# Mutational analysis of a minibinder against an Alteribacillus anti-sigma regulatory factor

The target is an anti-sigma regulatory factor (Ser/Thr protein kinase) from Alteribacillus.

Target sequence: MKYDKCIVKKPQDYHAARKKIKNWLQPLQSDQQFFFEVAVNEALNNTVHHGRNEEEIYTSISFESDGTKIIVSIEDRGSGLTKEAETLYRQASEEVFKRTANTLKQSGRGLAIMKECSDNMILEENGRRVTLIKYI

Starting binder: MKIFARKLIFLLKIFKEGVKGDDKKEIEELLELAREIAEGKDSSDEGKLYEIMKKIRKLGDTGNPSYQQLARNFALLWIQWRQSQQ

Structure prediction before any mutation:
Amino acid sequence: MKYDKCIVKKPQDYHAARKKIKNWLQPLQSDQQFFFEVAVNEALNNTVHHGRNEEEIYTSISFESDGTKIIVSIEDRGSGLTKEAETLYRQASEEVFKRTANTLKQSGRGLAIMKECSDNMILEENGRRVTLIKYI
Amino acid sequence: MKIFARKLIFLLKIFKEGVKGDDKKEIEELLELAREIAEGKDSSDEGKLYEIMKKIRKLGDTGNPSYQQLARNFALLWIQWRQSQQ
């Protein structure tokens, strides 16, 4: 069992995170590396676009592998959402969780990418946490 | 595969119009591979497709967000094509 975690709080952290993502995908075949990286980047980019103040970004990326699969979890814990946007997401039930993924511009395409380019996708915390799984 | 490759050529041509000088050479290499797939003259089409994916991934390492968007658009096109085959 291998695991790691990194935190993205400022724009320069994205470069290091993407490099770590690429290193974790090395066990996959090259087409799987391409598609799964697209899925992971989609999830990562979604957490960045939820707030108005990019300096308040706080994204946690965790990696886990047992040699048979790779699990990547991306979670936005930052206060980058506006008070209005955060209130909207919190007032809505699990239905807003699904609607938030659909009402953001191109959110339906993003869900299709994450779903079709991974083997499993789990959405939690009203869409603030995405877990993507790819079998080796 | 011929149909997917023709759509990929269209995507790459549009993308090429939006990139600067030296990057046009990189896109032309991708176009050459895609044209060979669209012609369907040999059995190495899957290998050429994997090479296209590999090149796009590597270009995305430069930090230029356009190549990450290209990879995303490639994936969308591929998903649409696979769904049309069902």

All structures and binding effects here are computed estimates that still need experimental confirmation.

## 1. Arg57Gln/Arg72Lys/Gln83Leu

Binder Arg57 forms a salt bridge with target Glu37 and touches Gln33 and Phe34. Binder Arg72 pairs with target Glu42, while Gln83 grazes Glu116. For this binder, the mutations are predicted to hinder binding severely, so the starting design remains the incumbent. Lys72 keeps its salt bridge, but Gln57 only hydrogen-bonds to Glu37, and that lost charge pairing may contribute.

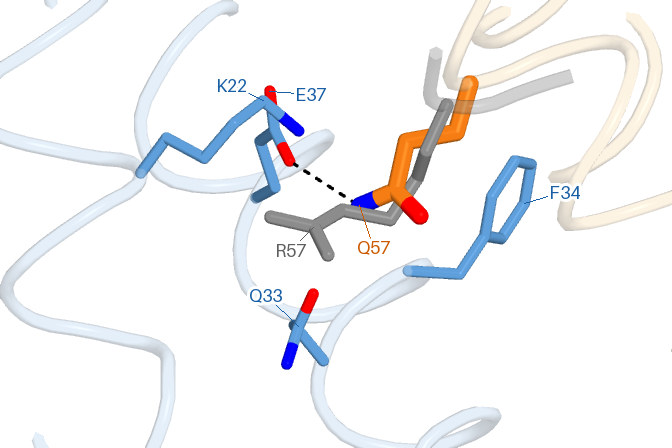
Arg57Gln near target Lys22, Gln33, Phe34 and Glu37, with the old side chain gray, the new orange and target residues blue. In every panel, a dashed line is a polar contact in that particular model; the text goes by what most predictions agree on, which may be fewer bonds.

## 2. Tyr50Lys/Ala71Gly/Ile79Ser

Binder Tyr50, Ala71 and Ile79 rest against target Asp31, Phe34 and Glu116, respectively. The combination is worth noting because it greatly impairs predicted binding, and it is discarded. No reliable pose emerges, leaving no contacts to explain the loss.

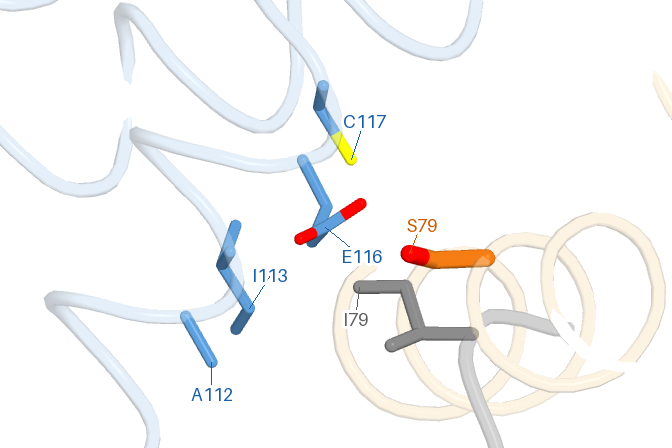
Ile79Ser, overlaid on the incumbent's pose, near target Ala112, Ile113 and Glu116.

## 3. Arg57Ser/Arg72Ile/Ile79Val

This step replaces the binder arginines paired with target Glu37 and Glu42, and shortens Ile79 beside target Glu116. Once these mutations are in place, the binder is expected to bind far more loosely, and the incumbent stays. The pose is uncertain, but neither serine nor isoleucine can supply a salt bridge.

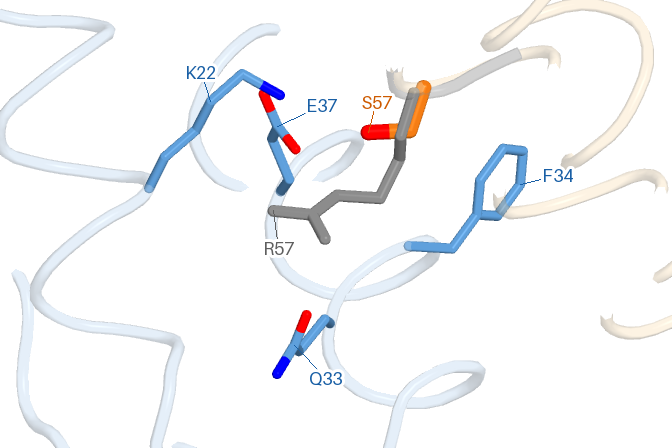
Arg57Ser, overlaid on the incumbent's pose, near target Gln33, Phe34 and Glu37.

## 4. Ala71Glu/Arg72Gln/Leu76Ile

Binder Ala71 touches target Phe34, Arg72 pairs with Glu42, and Leu76 lies against Arg109 and Ile113. Where these mutations are made, predicted affinity falls steeply, and they are dropped. No dependable pose results; plausibly, Gln72 lacks a needed charge and Glu71 suits its aromatic neighbour poorly.

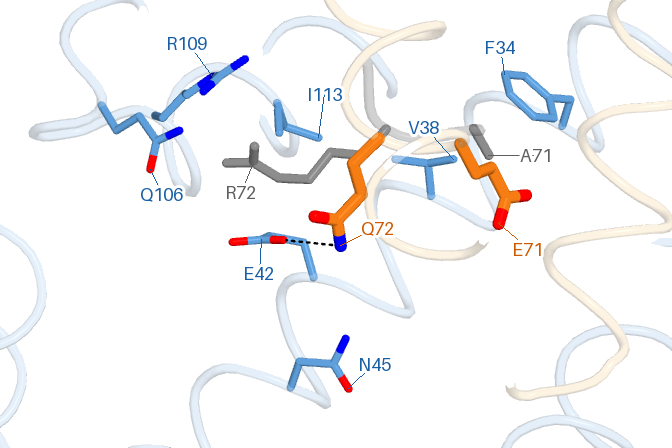
Arg72Gln and Ala71Glu near target Phe34, Val38, Glu42 and Ile113.

## 5. Tyr50Pro/Arg57Trp/Arg72His

The binder's Tyr50 contacts target Asp31, and its two arginines bridge to Glu37 and Glu42. The thing to know about this set is that it greatly weakens the modelled interaction, so the incumbent stands. The placement is unresolved, though weakened charge pairing and a helix-disrupting proline are both possible causes.

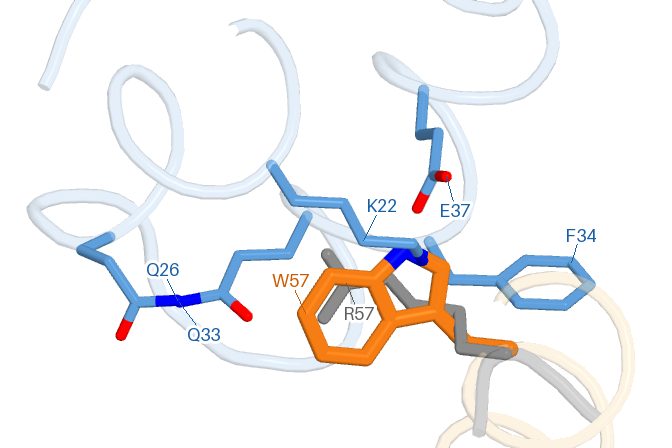
Arg57Trp, overlaid on the incumbent's pose, near target Lys22, Phe34 and Glu37.

## 6. Met53Val/Arg57Phe/Leu76Ile

Binder Met53 spans target Asp31, Phe34 and Phe35, Arg57 pairs with Glu37, and Leu76 meets Arg109 and Ile113. For this binder, the mutations strongly hinder predicted binding and are rejected. No trustworthy pose is found, but Phe57 would leave Glu37 without its positive partner.

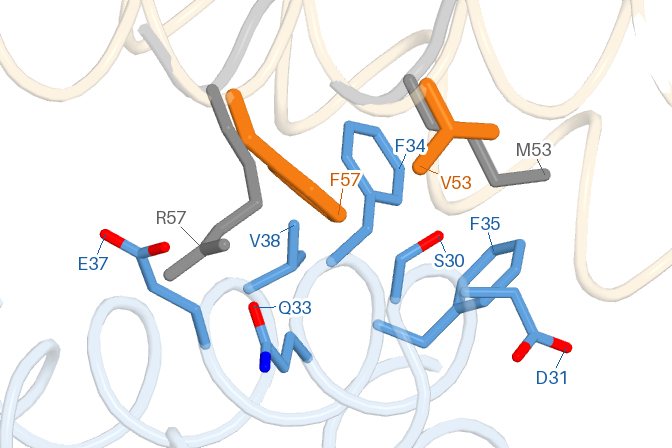
Arg57Phe and Met53Val, overlaid on the incumbent's pose, near target Phe34, Phe35 and Glu37.

## 7. Met53Ala/Gly60Met/Gln68Asp

Binder Met53 covers target Asp31, Phe34 and Phe35, Gly60 has no stable contact, and Gln68 touches Arg18. This set merits attention because it improves predicted binding, and it becomes the incumbent.

Asp68 forms a salt bridge with target Arg18, and Met60 reaches Glu37. Ala53 retains only Phe34, while binder Tyr50 and Phe74 now touch Phe35. The added charge pair and closer packing probably help, although no mutation can be credited alone.

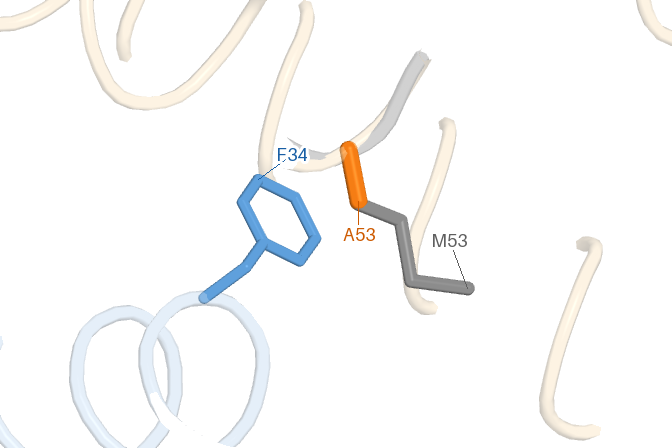
Met53Ala beside target Phe34, with the old binder overlaid on the new pose.

## 8. Arg72Pro/Phe74Tyr/Arg82Gln

In the incumbent, Arg72 and Arg82 form salt bridges with target Glu42 and Glu116, and Phe74 contacts Phe34 and Phe35. Once mutated, the binder is predicted to bind much more loosely, so the variant is set aside. Both bridges vanish and Tyr74 loses Phe35. Pro72 touches target Val38 and Ile113 but probably strains its helix.

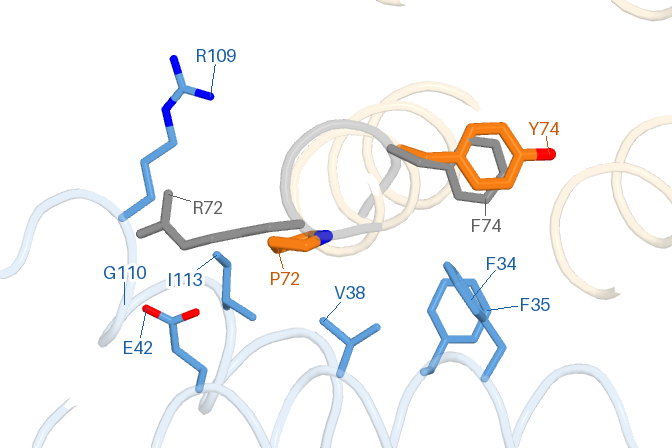
Arg72Pro and Phe74Tyr near target Phe34, Phe35, Glu42 and Ile113.

## 9. Gly47Glu/Tyr50Lys/Arg57Lys

Binder Gly47 has no lasting target contact, and Tyr50 touches Asp31 and Phe35. Arg57 pairs with target Glu37 and hydrogen-bonds to Gln33 and the Lys22 backbone. Where these mutations are made, predicted affinity is roughly preserved, and the incumbent is retained. Glu47 adds no contact, and Lys50 keeps only Asp31. Lys57 loses the hydrogen bonds but holds the salt bridge, suggesting that the charge matters more.

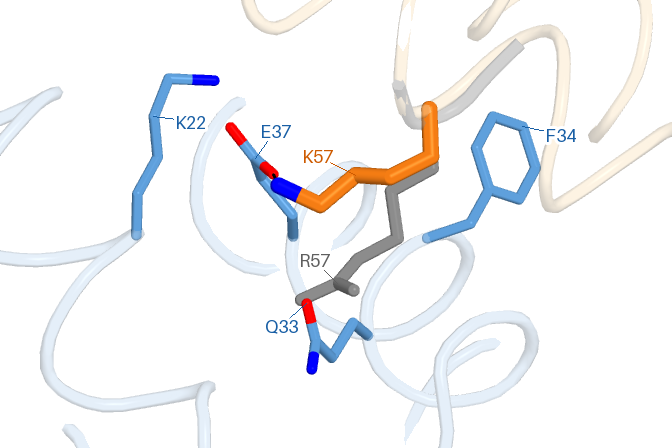
Arg57Lys near target Lys22, Gln33, Phe34 and Glu37, with the old binder overlaid on the new pose.

## 10. Arg72Lys/Phe74Gln/Ala75Phe

Binder Arg72 pairs with target Glu42, Phe74 meets Phe34 and Phe35, and Ala75 lightly brushes those rings, Val38 and Cys117. The main point is that these mutations sharply weaken the computed interaction, and they are discarded. With no reliable pose, lost aromatic packing at 74 and crowding at 75 remain conjectures.

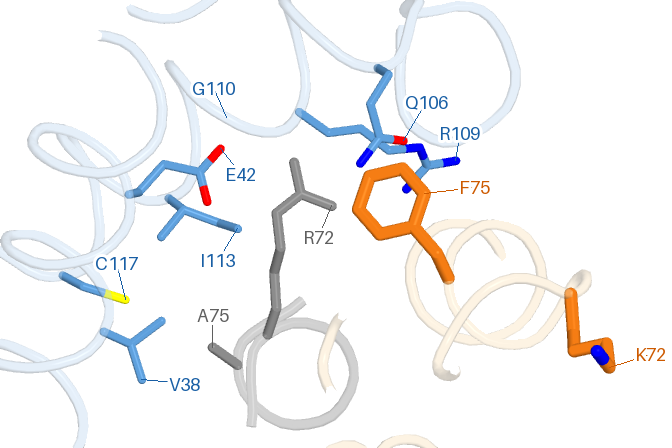
Arg72Lys and Ala75Phe, overlaid on the incumbent's pose, near target Val38, Glu42, Ile113 and Cys117.

## 11. Tyr50Leu/Ala53Val/Ala75Ser

Binder Tyr50 contacts target Asp31 and Phe35, Ala53 contacts Phe34, and Ala75 grazes both rings. For this binder, the mutations hinder predicted binding and are not kept. Val53 retains Phe34, but Leu50 loses Phe35, which the polar Ser75 now meets. Poorer nonpolar cover of this patch may be responsible.

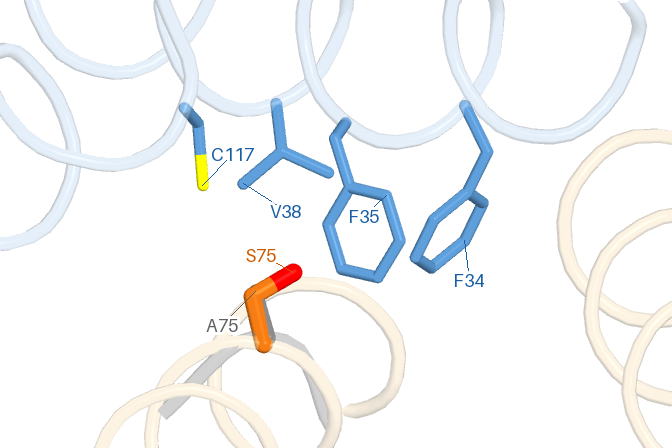
Ala75Ser near target Phe34, Phe35, Val38 and Cys117.

## 12. Asp61Arg/Asp68Ala/Ala75Phe

Binder Asp61 and Asp68 pair with target Lys22 and Arg18, while Ala75 sits by Phe34 and Phe35. The set deserves a look because it severely impairs modelled binding; the incumbent stays. No credible pose forms. Both acidic partners are gone, Arg61 could repel Lys22, and Phe75 may again be too large.

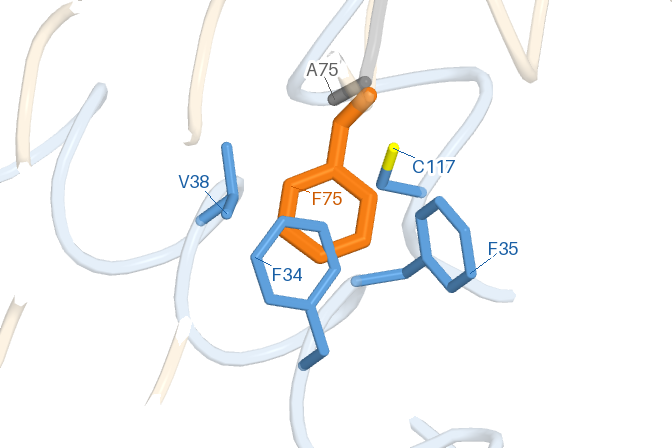
Ala75Phe, overlaid on the incumbent's pose, near target Phe34, Phe35, Val38 and Cys117.

## 13. Met60Ile/Asp68Ala/Arg72Thr

Binder Met60 lies against target Glu37, while Asp68 and Arg72 bridge to Arg18 and Glu42. Once these mutations are introduced, predicted binding is far looser, and they are dropped. The binder shifts, Ile60 and Ala68 only skim the target, and Thr72 hydrogen-bonds to Glu42. That bond probably cannot replace the lost salt bridges.

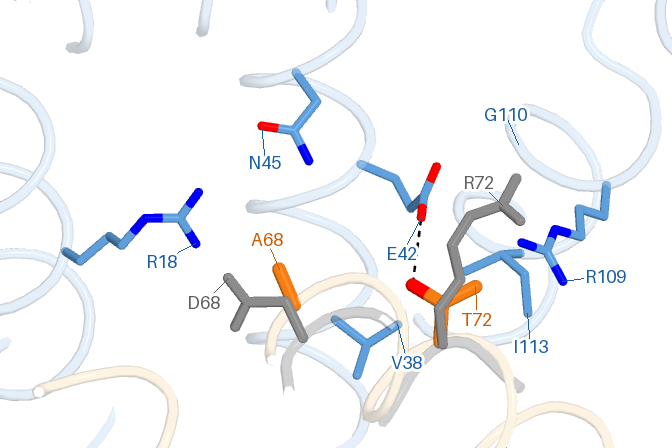
Arg72Thr and Asp68Ala near target Arg18, Glu42 and Ile113.

## 14. Asp68Leu/Leu76Glu/Gln83Asp

Binder Asp68 pairs with target Arg18, Leu76 contacts Arg109 and Ile113, and Gln83 has no steady partner. Where these mutations are made, computed affinity drops sharply, so the incumbent remains. In a shifted pose, Leu68 meets target Asn41 and Glu76 pairs with Arg109. The new bridge apparently does not offset losing Arg18 and placing a charge against Ile113.

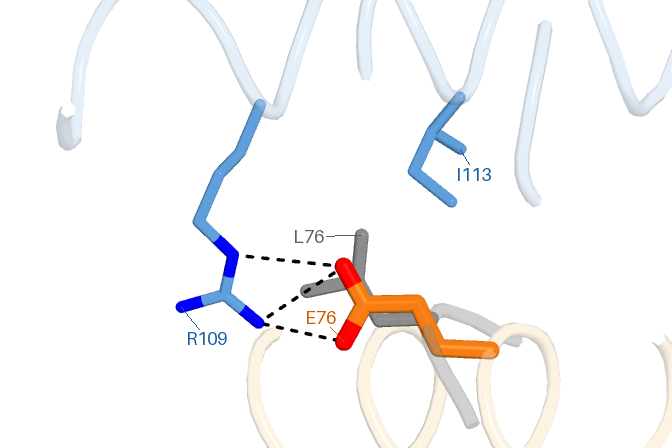
Leu76Glu near target Arg109 and Ile113.

## 15. Ala53Met/Met60Ser/Asp61Asn

Binder Ala53 touches target Phe34, Met60 touches Glu37, and Asp61 pairs with Lys22. The key result is a much weaker predicted interaction, and the variant is rejected. The pose moves, and Met53 regains Asp31 and Phe35. However, Ser60 loses Glu37 and Asn61 only hydrogen-bonds to Lys22, losses that likely outweigh the recovered packing.

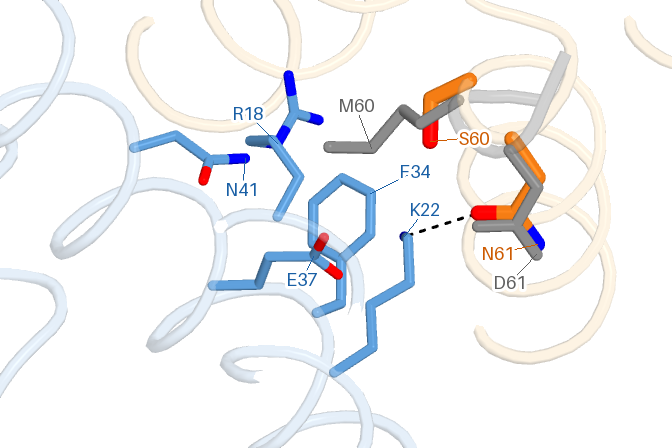
Asp61Asn and Met60Ser near target Arg18, Lys22 and Glu37.

## 16. Lys54Ala/Arg57Lys/Ala71Gly

Binder Lys54 has no stable target contact, Arg57 pairs with Glu37 close to Lys22, and Ala71 touches Phe34. For this binder, the mutations help predicted binding, and the variant becomes the incumbent.

Ala54 rests on target Ser30, Lys57 preserves the Glu37 bridge, and Gly71 just brushes Phe34 and Val38. Binder Ala53 gains Asp31 and Phe35, and Met60 makes a backbone hydrogen bond with Lys22. Smaller side chains may let the helices settle closer, although Ala71Gly also appears in the unsuccessful step 2 and is never tested alone.

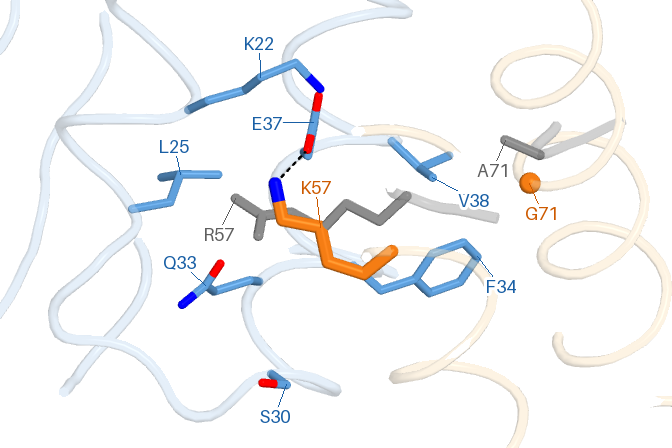
Arg57Lys and Ala71Gly near target Lys22, Phe34, Glu37 and Val38.

## 17. Ala54Gln/Lys57Glu/Leu76Trp

Binder Ala54 touches target Ser30, Lys57 pairs with Glu37, and Leu76 contacts Arg109 and Ile113. This set is instructive because it greatly impairs predicted binding, and it is discarded. Gln54 hydrogen-bonds to Ser30, and Glu57 pairs with target Lys22 but sits near the like-charged Glu37. That repulsion and Trp76's loss of Ile113 are likely costs.

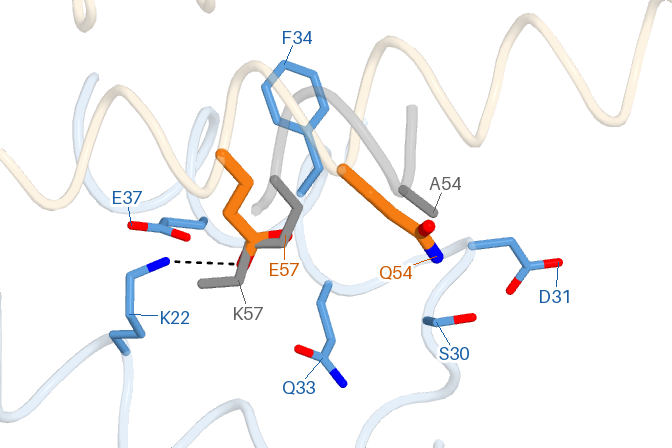
Lys57Glu and Ala54Gln near target Lys22, Ser30 and Glu37.

## The resulting design

The best design comes from step 16, carries Met53Ala/Lys54Ala/Arg57Lys/Gly60Met/Gln68Asp/Ala71Gly, and is predicted to bind far better than the start.

Final binder: MKIFARKLIFLLKIFKEGVKGDDKKEIEELLELAREIAEGKDSSDEGKLYEIAAKIKKLMDTGNPSYDQLGRNFALLWIQWRQSQQ

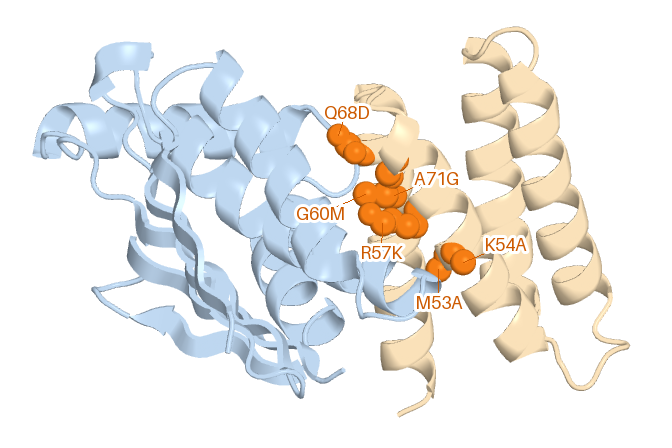
The final complex, with the target pale blue, the binder pale orange and side chains that differ from the start as orange spheres.

## What the target wants from a binder

The predictions favor charge complementarity along the binder's third and fourth helices. Binder position 57 suits lysine or arginine opposite target Glu37, and Arg72 and Arg82 pair with Glu42 and Glu116. Aspartates at binder positions 61 and 68 match target Lys22 and Arg18.

Around target Phe34 and Phe35, the models favor aromatic or hydrophobic residues at binder positions 50, 56, 60, 74 and 78, with small ones at 53, 54, 71 and 75. Binder Leu76 and Ile79 cover target Ile113.

The predictions argue against removing the positive charge at 57, neutralizing either aspartate, enlarging Ala75, putting proline in these helices, or replacing Arg72, even with lysine. Because every step combines mutations, these preferences are inferences rather than isolated effects.